# Editing a minibinder against general odorant binding protein 2

The target was general odorant binding protein 2 from a moth of the tribe Grapholitini. The site comprised its hydrophobic N-terminal helix and nearby surfaces, including the C-terminal end.

Target sequence: MALYWMVTVLLVVGGRMVDGTAEVMSLVTAHFGKALEQCREESQLSPEVLDEFHNFWREDFEVVHRELGCAIICMSNKFSLLQDDARMHHDNMHDYILSFPKGDVLSAKMVELIHNCEKQYDDISDDCSRVVKVAACFKVGATQAGIAPEVAMIEAVLEKY

Starting binder, 82 residues: GLEAELDRLIAKMSADIQRALDTGSDADEDAVEATFEQAIAVLEGGDDEEVKLRAVARMLRMLLDYMYEEPQRAAERARANQ

Computed backbone of the complex, before any changes:
Amino acid sequence: MALYWMVTVLLVVGGRMVDGTAEVMSLVTAHFGKALEQCREESQLSPEVLDEFHNFWREDFEVVHRELGCAIICMSNKFSLLQDDARMHHDNMHDYILSFPKGDVLSAKMVELIHNCEKQYDDISDDCSRVVKVAACFKVGATQAGIAPEVAMIEAVLEKY
Amino acid sequence: GLEAELDRLIAKMSADIQRALDTGSDADEDAVEATFEQAIAVLEGGDDEEVKLRAVARMLRMLLDYMYEEPQRAAERARANQ
């Protein structure tokens, strides 16, 4: 969609550059996060889930709480990113990431990481508990692959402006 | 001044976005882009970095909201046509 070019131009004018997968992941995280407050209310989750999501990418933050998994499921459904069994919809996730500036450099790797993490935890029947495990696994994999976003960029996009 | 001009363009862009969300028309989407381009030209010509950074943040938040709302509003328009 034509919207991503405006975001790219705006970041360049603001003295930021979109030149790597970490920057793309920051935009994806911020956009995905727009669903967070609505999902917290709809799922009757504690306000602490807001802080947990905002701290998700911090190196010292431990991704363990079931309620965050519940929030991620609801948020994912807002963007049609899950199948009926609450596992990743591969084509829709690919398309979602491609909609961001330079998303093509990220999409295959992100889908691969999430898929591999889902296989590791396929035996967990509770969807929220499984999804938080998958999210924690994805954070580790993304960090190791060098595609995790910089925390300062997340904070700039989500909070202070 | 710079800040007043940016405030006016940001308000116009907000209105243009709302209209584009309501109608889904190419003309209204083009208006969003035209207003955005005007705001970028003003940002590039301005020399007050604090004012510019505040305007960039406001516009970025607005664009991310637009990206979030557009699929929901498109679905609403499709249901209204049934």

Initially, binder helices 2 and 3 lay against target L3 to G14, and helix 3 also reached target H31, K34, V157 and Y161. All structures and shifts in binding described here came from computation, not measurement. Each variant was made from, and compared with, the best design so far, called the incumbent.

## 1. L53K

With L53K, computed binding went up, and the edit was kept. On binder helix 3, L53 had only grazed target G14 and Y161, and the lysine found no steady partner. The contacts did not explain the gain.

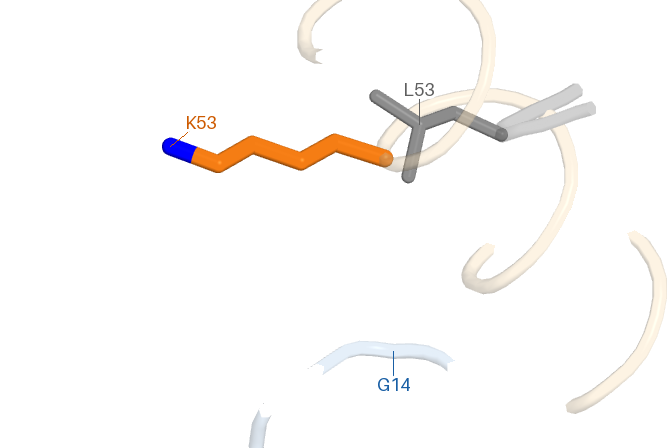
L53K near target G14, with the old side chain in gray, the new one in orange and the target in blue. Only one of the repeated predictions is pictured each time, with dashes for its possible hydrogen bonds; the discussion ignores those that don't recur across predictions.

## 2. L43I/Y68E

L43I/Y68E scored far below the incumbent and was dropped. Binder L43, on helix 2, had touched target V13, while Y68, on helix 3, had rested against target K34, A35 and F79 and hydrogen-bonded to Q38. The variant could not be placed reliably, and either edit might have been responsible.

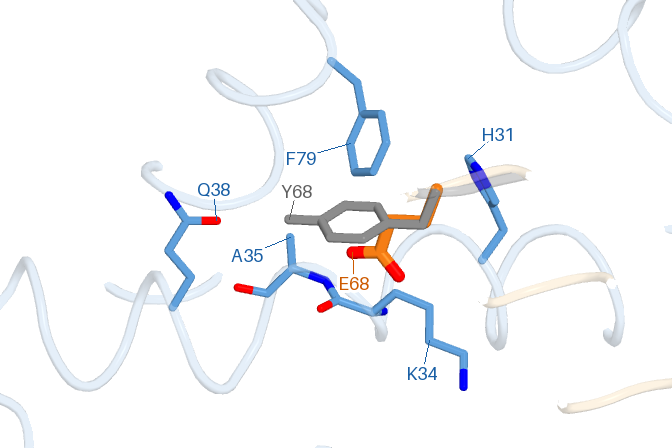
Y68E overlaid on the earlier pose, with target H31, K34, A35, Q38 and F79.

## 3. A57G

Predicted binding was weaker with A57G, so the incumbent stayed. The alanine had only brushed target A156, and the variant had no dependable pose. Glycine's flexibility may have loosened helix 3 in this background.

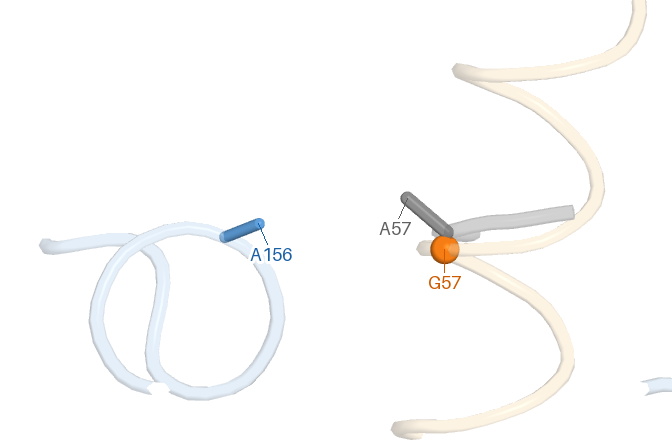
A57G beside target A156.

## 4. A57G/R61V

A57G/R61V scored above the incumbent and replaced it. Binder R61 had touched target V157, hydrogen-bonded to the A156 backbone and formed a salt bridge with E159. The valine instead nestled against target V157 and Y161, while the glycine skimmed M153 and V157. Elsewhere, binder E44 gained a salt bridge to target R16, and binder K52 and K53 reached target M17.

Since A57G alone had been unfavorable, R61V evidently made the difference, perhaps because a compact nonpolar side chain suited this hydrophobic patch.

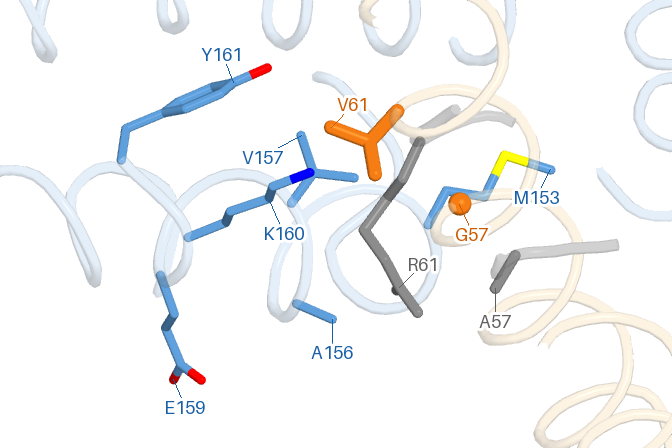
A57G/R61V with target M153, A156, V157, E159 and Y161.

## 5. I40W/K52M

The predicted effect of I40W/K52M was strongly negative, and neither edit was retained. Binder I40 had sat against target V9 and V13, and binder K52 against target M17. No reliable complex emerged. Tryptophan may have been too bulky between the helices, but its effect was not isolated.

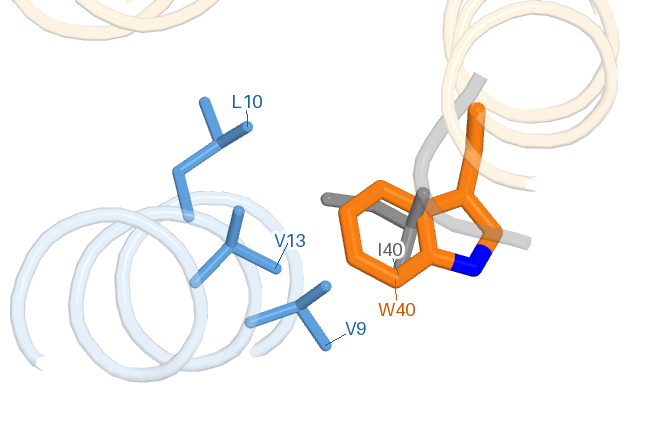
I40W with target V9, L10 and V13.

## 6. Q38R/L64Q

Q38R/L64Q made predicted binding stronger, and both edits were carried forward. Binder position 38, on helix 2, had no lasting target contact before or after. Position 64, on helix 3, exchanged target L27 and H31 for F100, an aromatic residue against which glutamine can lie. Binder E37 also gained target W5, while binder L43 lost target V13. Neither edit could be credited alone.

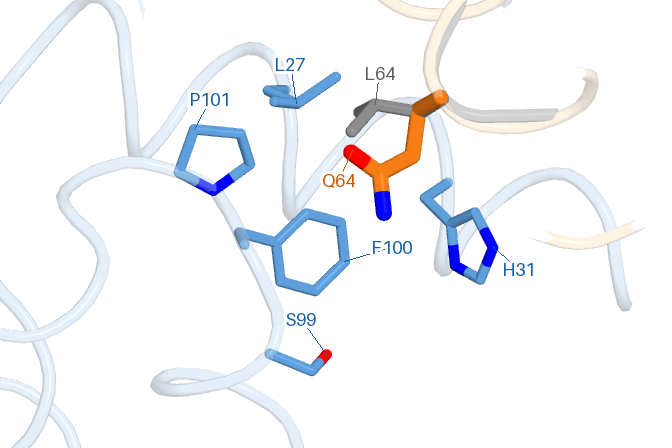
L64Q with target L27, H31 and F100, the old binder overlaid on the new pose.

## 7. E50F

Computed binding went down sharply with E50F, which was discarded. Binder E50, on helix 3, had been close to the like charge of target E150. Removing that repulsion might have been expected to help, yet the variant lacked a trustworthy pose. The contacts left this loss unexplained.

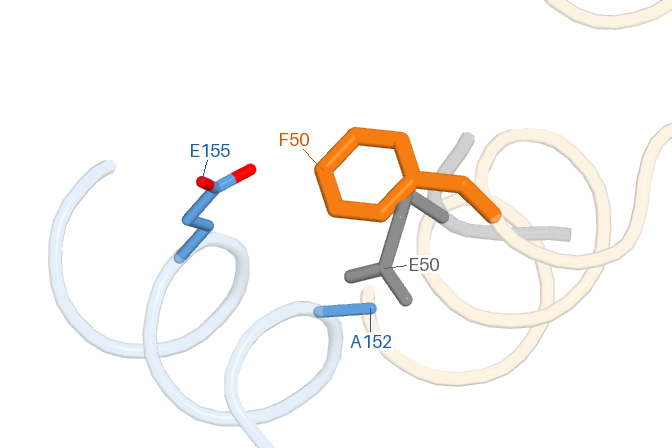
E50F near target A152 and E155.

## 8. R58F/Y68E

R58F/Y68E had a positive predicted effect and became the incumbent. Binder R58 had hardly reached target M153, A156 and V157, whereas phenylalanine settled onto the last two, plausibly a better match for their nonpolar surface. Binder Y68 by now had no steady contact, and the glutamate lay against target H31 and hydrogen-bonded to it. Binder L43 regained target V13, and binder V61 and D65 engaged target Y161.

Y68E had also been part of variant 2, so the accompanying edit or the changed background apparently mattered.

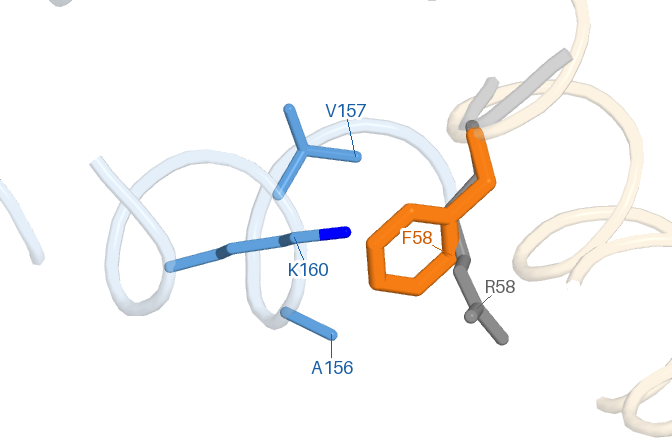
R58F with target A156, V157 and K160.

## 9. M67E/E68L

M67E/E68L left predicted binding much weaker and was rejected. Binder M67 had spanned target L3, Y4, V7 and P101, of which glutamate kept only L3. Leucine at 68 lost the hydrogen bond to target H31, and binder V32 lost target M6. Putting charge in a hydrophobic patch and removing a polar bond could both have contributed.

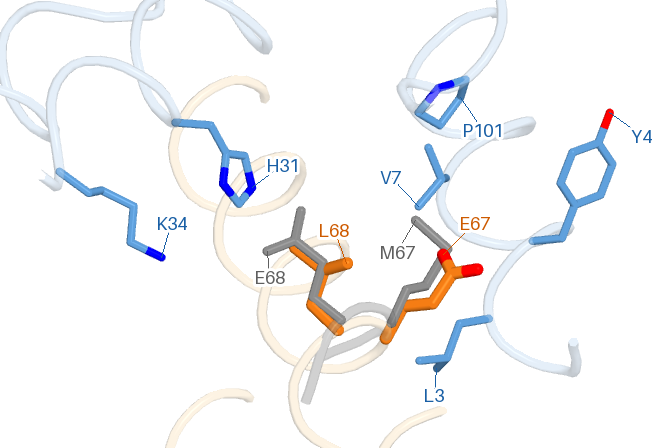
M67E/E68L with target L3, Y4, V7, H31 and P101.

## 10. E49N/K52V

E49N/K52V scored far below the incumbent, which was retained. Both helix 3 positions still touched target M17, and binder V56 gained target G14. However, binder L43 lost target V13, binder M67 lost target P101, and the salt bridge from binder E44 to target R16 disappeared. These scattered losses suggested a shift in how the binder sat.

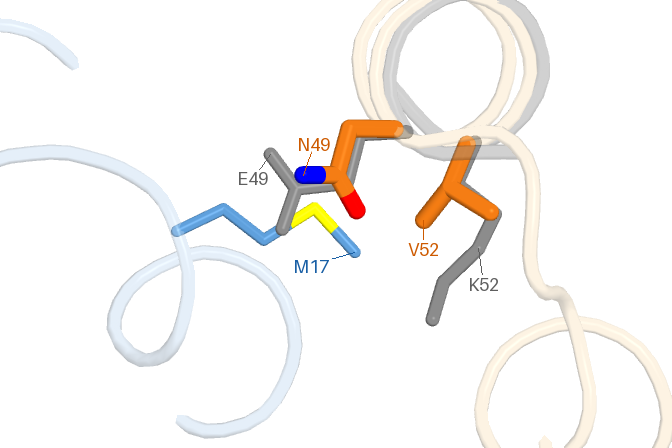
E49N/K52V beside target M17.

## 11. E44L/E68F

For E44L/E68F, computed binding went far down, and the pair was set aside. The edits removed two polar links: the salt bridge from helix 2 to target R16 and the hydrogen bond from helix 3 to target H31. The resulting pose was uncertain, and the two effects could not be separated.

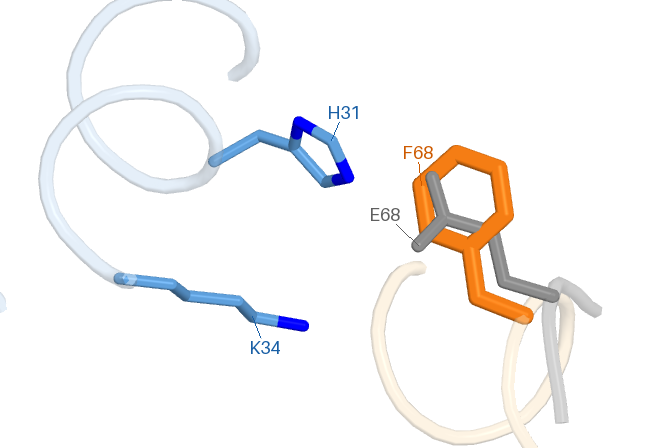
E68F with target H31 and K34.

## 12. K53D/E68Y

K53D/E68Y had a large negative predicted effect and was not adopted. Binder K53 had by then come to contact target M17, V18 and A152 and to form a salt bridge with E150. Aspartate would be shorter and would probably repel that glutamate, while tyrosine replaced the binder's hydrogen-bonding partner for target H31. Without a credible pose, both explanations remained tentative.

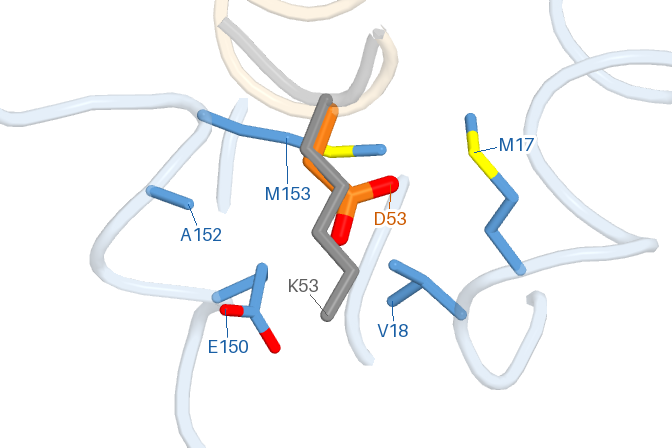
K53D overlaid on the earlier pose, with target M17, V18, E150 and A152.

## 13. D65H

Predicted binding was far weaker with D65H alone, and the aspartate stayed. It had linked helix 3 to the target through a salt bridge with K34 and a hydrogen bond to Y161. The variant could not be positioned with confidence, possibly because the larger, mostly neutral histidine could not replace the charge pair.

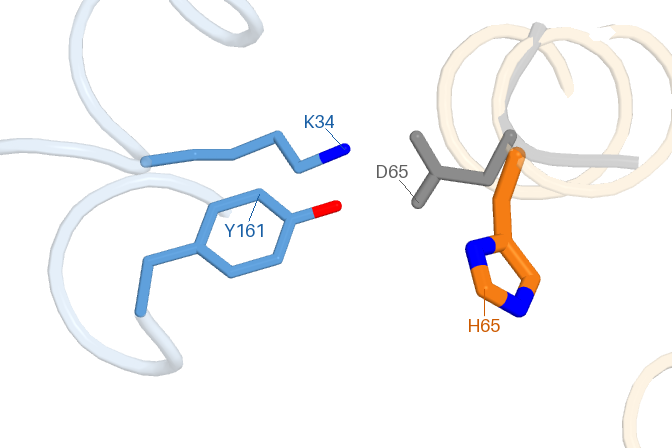
D65H overlaid on the earlier pose, with target K34 and Y161.

## 14. L60P/Y66F

L60P/Y66F sent computed binding steeply down and was dropped. Binder L60 had lain against target L10, L11 and E23, and binder Y66 against target L3. No clear binding arrangement remained. Proline, which interrupts helical backbone hydrogen bonds, seemed the likelier cause, though it was not tested alone.

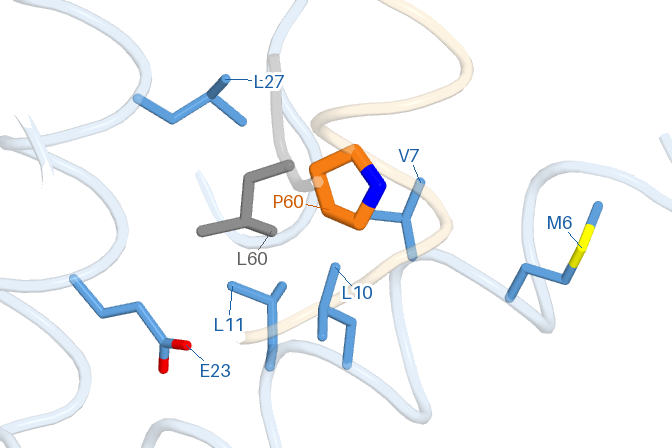
L60P overlaid on the earlier pose, with target V7, L10, L11 and E23.

## 15. F36L/M67L

The variant F36L/M67L scored far below the incumbent and was discarded. Binder F36, on helix 2, had covered target W5, M6, V9 and L10, but leucine reached only M6. Leucine at 67 kept target L3 and Y4 but lost V7 and P101. Binder V61 and D65 also let go of target Y161. Both edits preserved hydrophobicity, suggesting that shape and reach mattered at one or both positions.

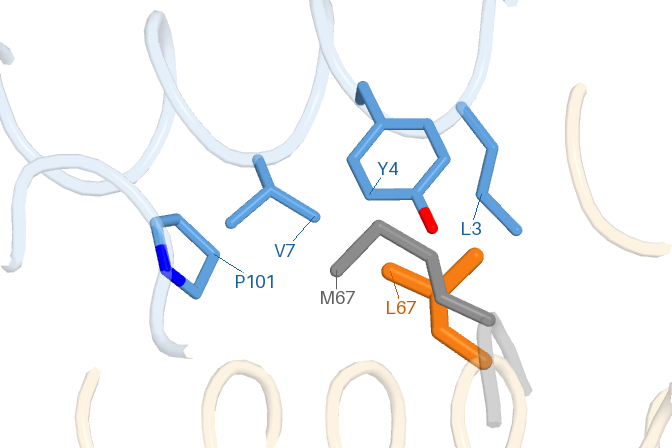
M67L with target L3, Y4, V7 and P101.

## 16. A39L/E44L

With A39L/E44L, predicted binding was stronger, and both helix 2 edits were kept. Position 39 had no steady target contact in either form. Position 44 traded its salt bridge to target R16 for nonpolar contact with V13, and binder D65 lost its hydrogen bond to target Y161. Added hydrophobic packing may have helped, although A39L could have acted indirectly. In hindsight, E68F became the likelier source of the loss in variant 11.

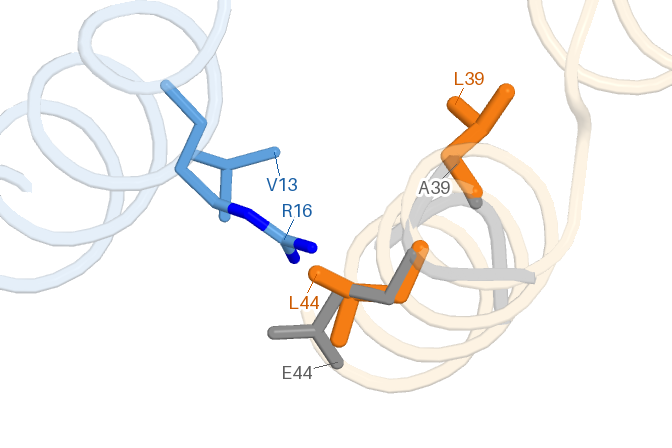
A39L/E44L with target V13 and R16.

## The resulting design

Variant 16 was the best overall and scored far above the start in predicted binding. It carried Q38R/A39L/E44L/L53K/A57G/R58F/R61V/L64Q/Y68E.

Final sequence: GLEAELDRLIAKMSADIQRALDTGSDADEDAVEATFERLIAVLLGGDDEEVKKRAVGFMLVMLQDYMEEEPQRAAERARANQ

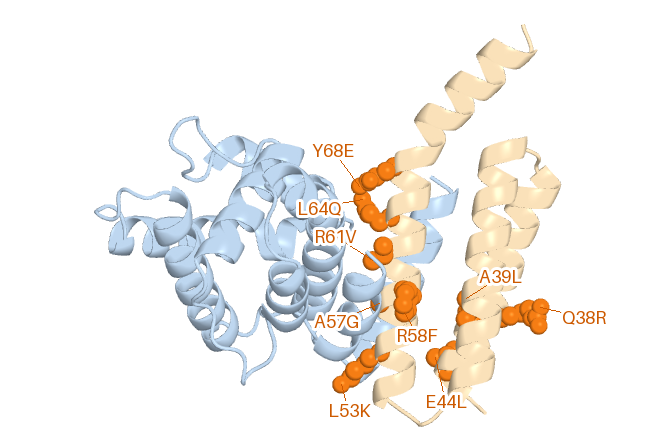
The final complex, with the target in pale blue, the binder in pale orange and side chains differing from the start as orange spheres.

## What the target wants from a binder

The predictions favored broad hydrophobic coverage of the target's N-terminal helix, supplied by binder F36, I40, L43 and L44 on helix 2 and V56, M59, L60, L63 and M67 on helix 3. An aromatic ring at 36 and a long, flexible side chain at 67 reached more of the target than leucine did. Near target V157, the favored designs had nonpolar F58 and V61 in place of arginines.

Around this core, they favored complementary polar groups: binder K53 at target E150, binder E68 at target H31 and, supported by a single-edit variant, binder D65 at target K34.

The predictions argued against phenylalanine at binder position 50, histidine at 65 and glycine at 57 without R61V. Paired edits gave less certain warnings against tryptophan at 40, proline at 60, acids at 53 or 67, nonpolar or aromatic residues at 68, and shortening 49 and 52 together.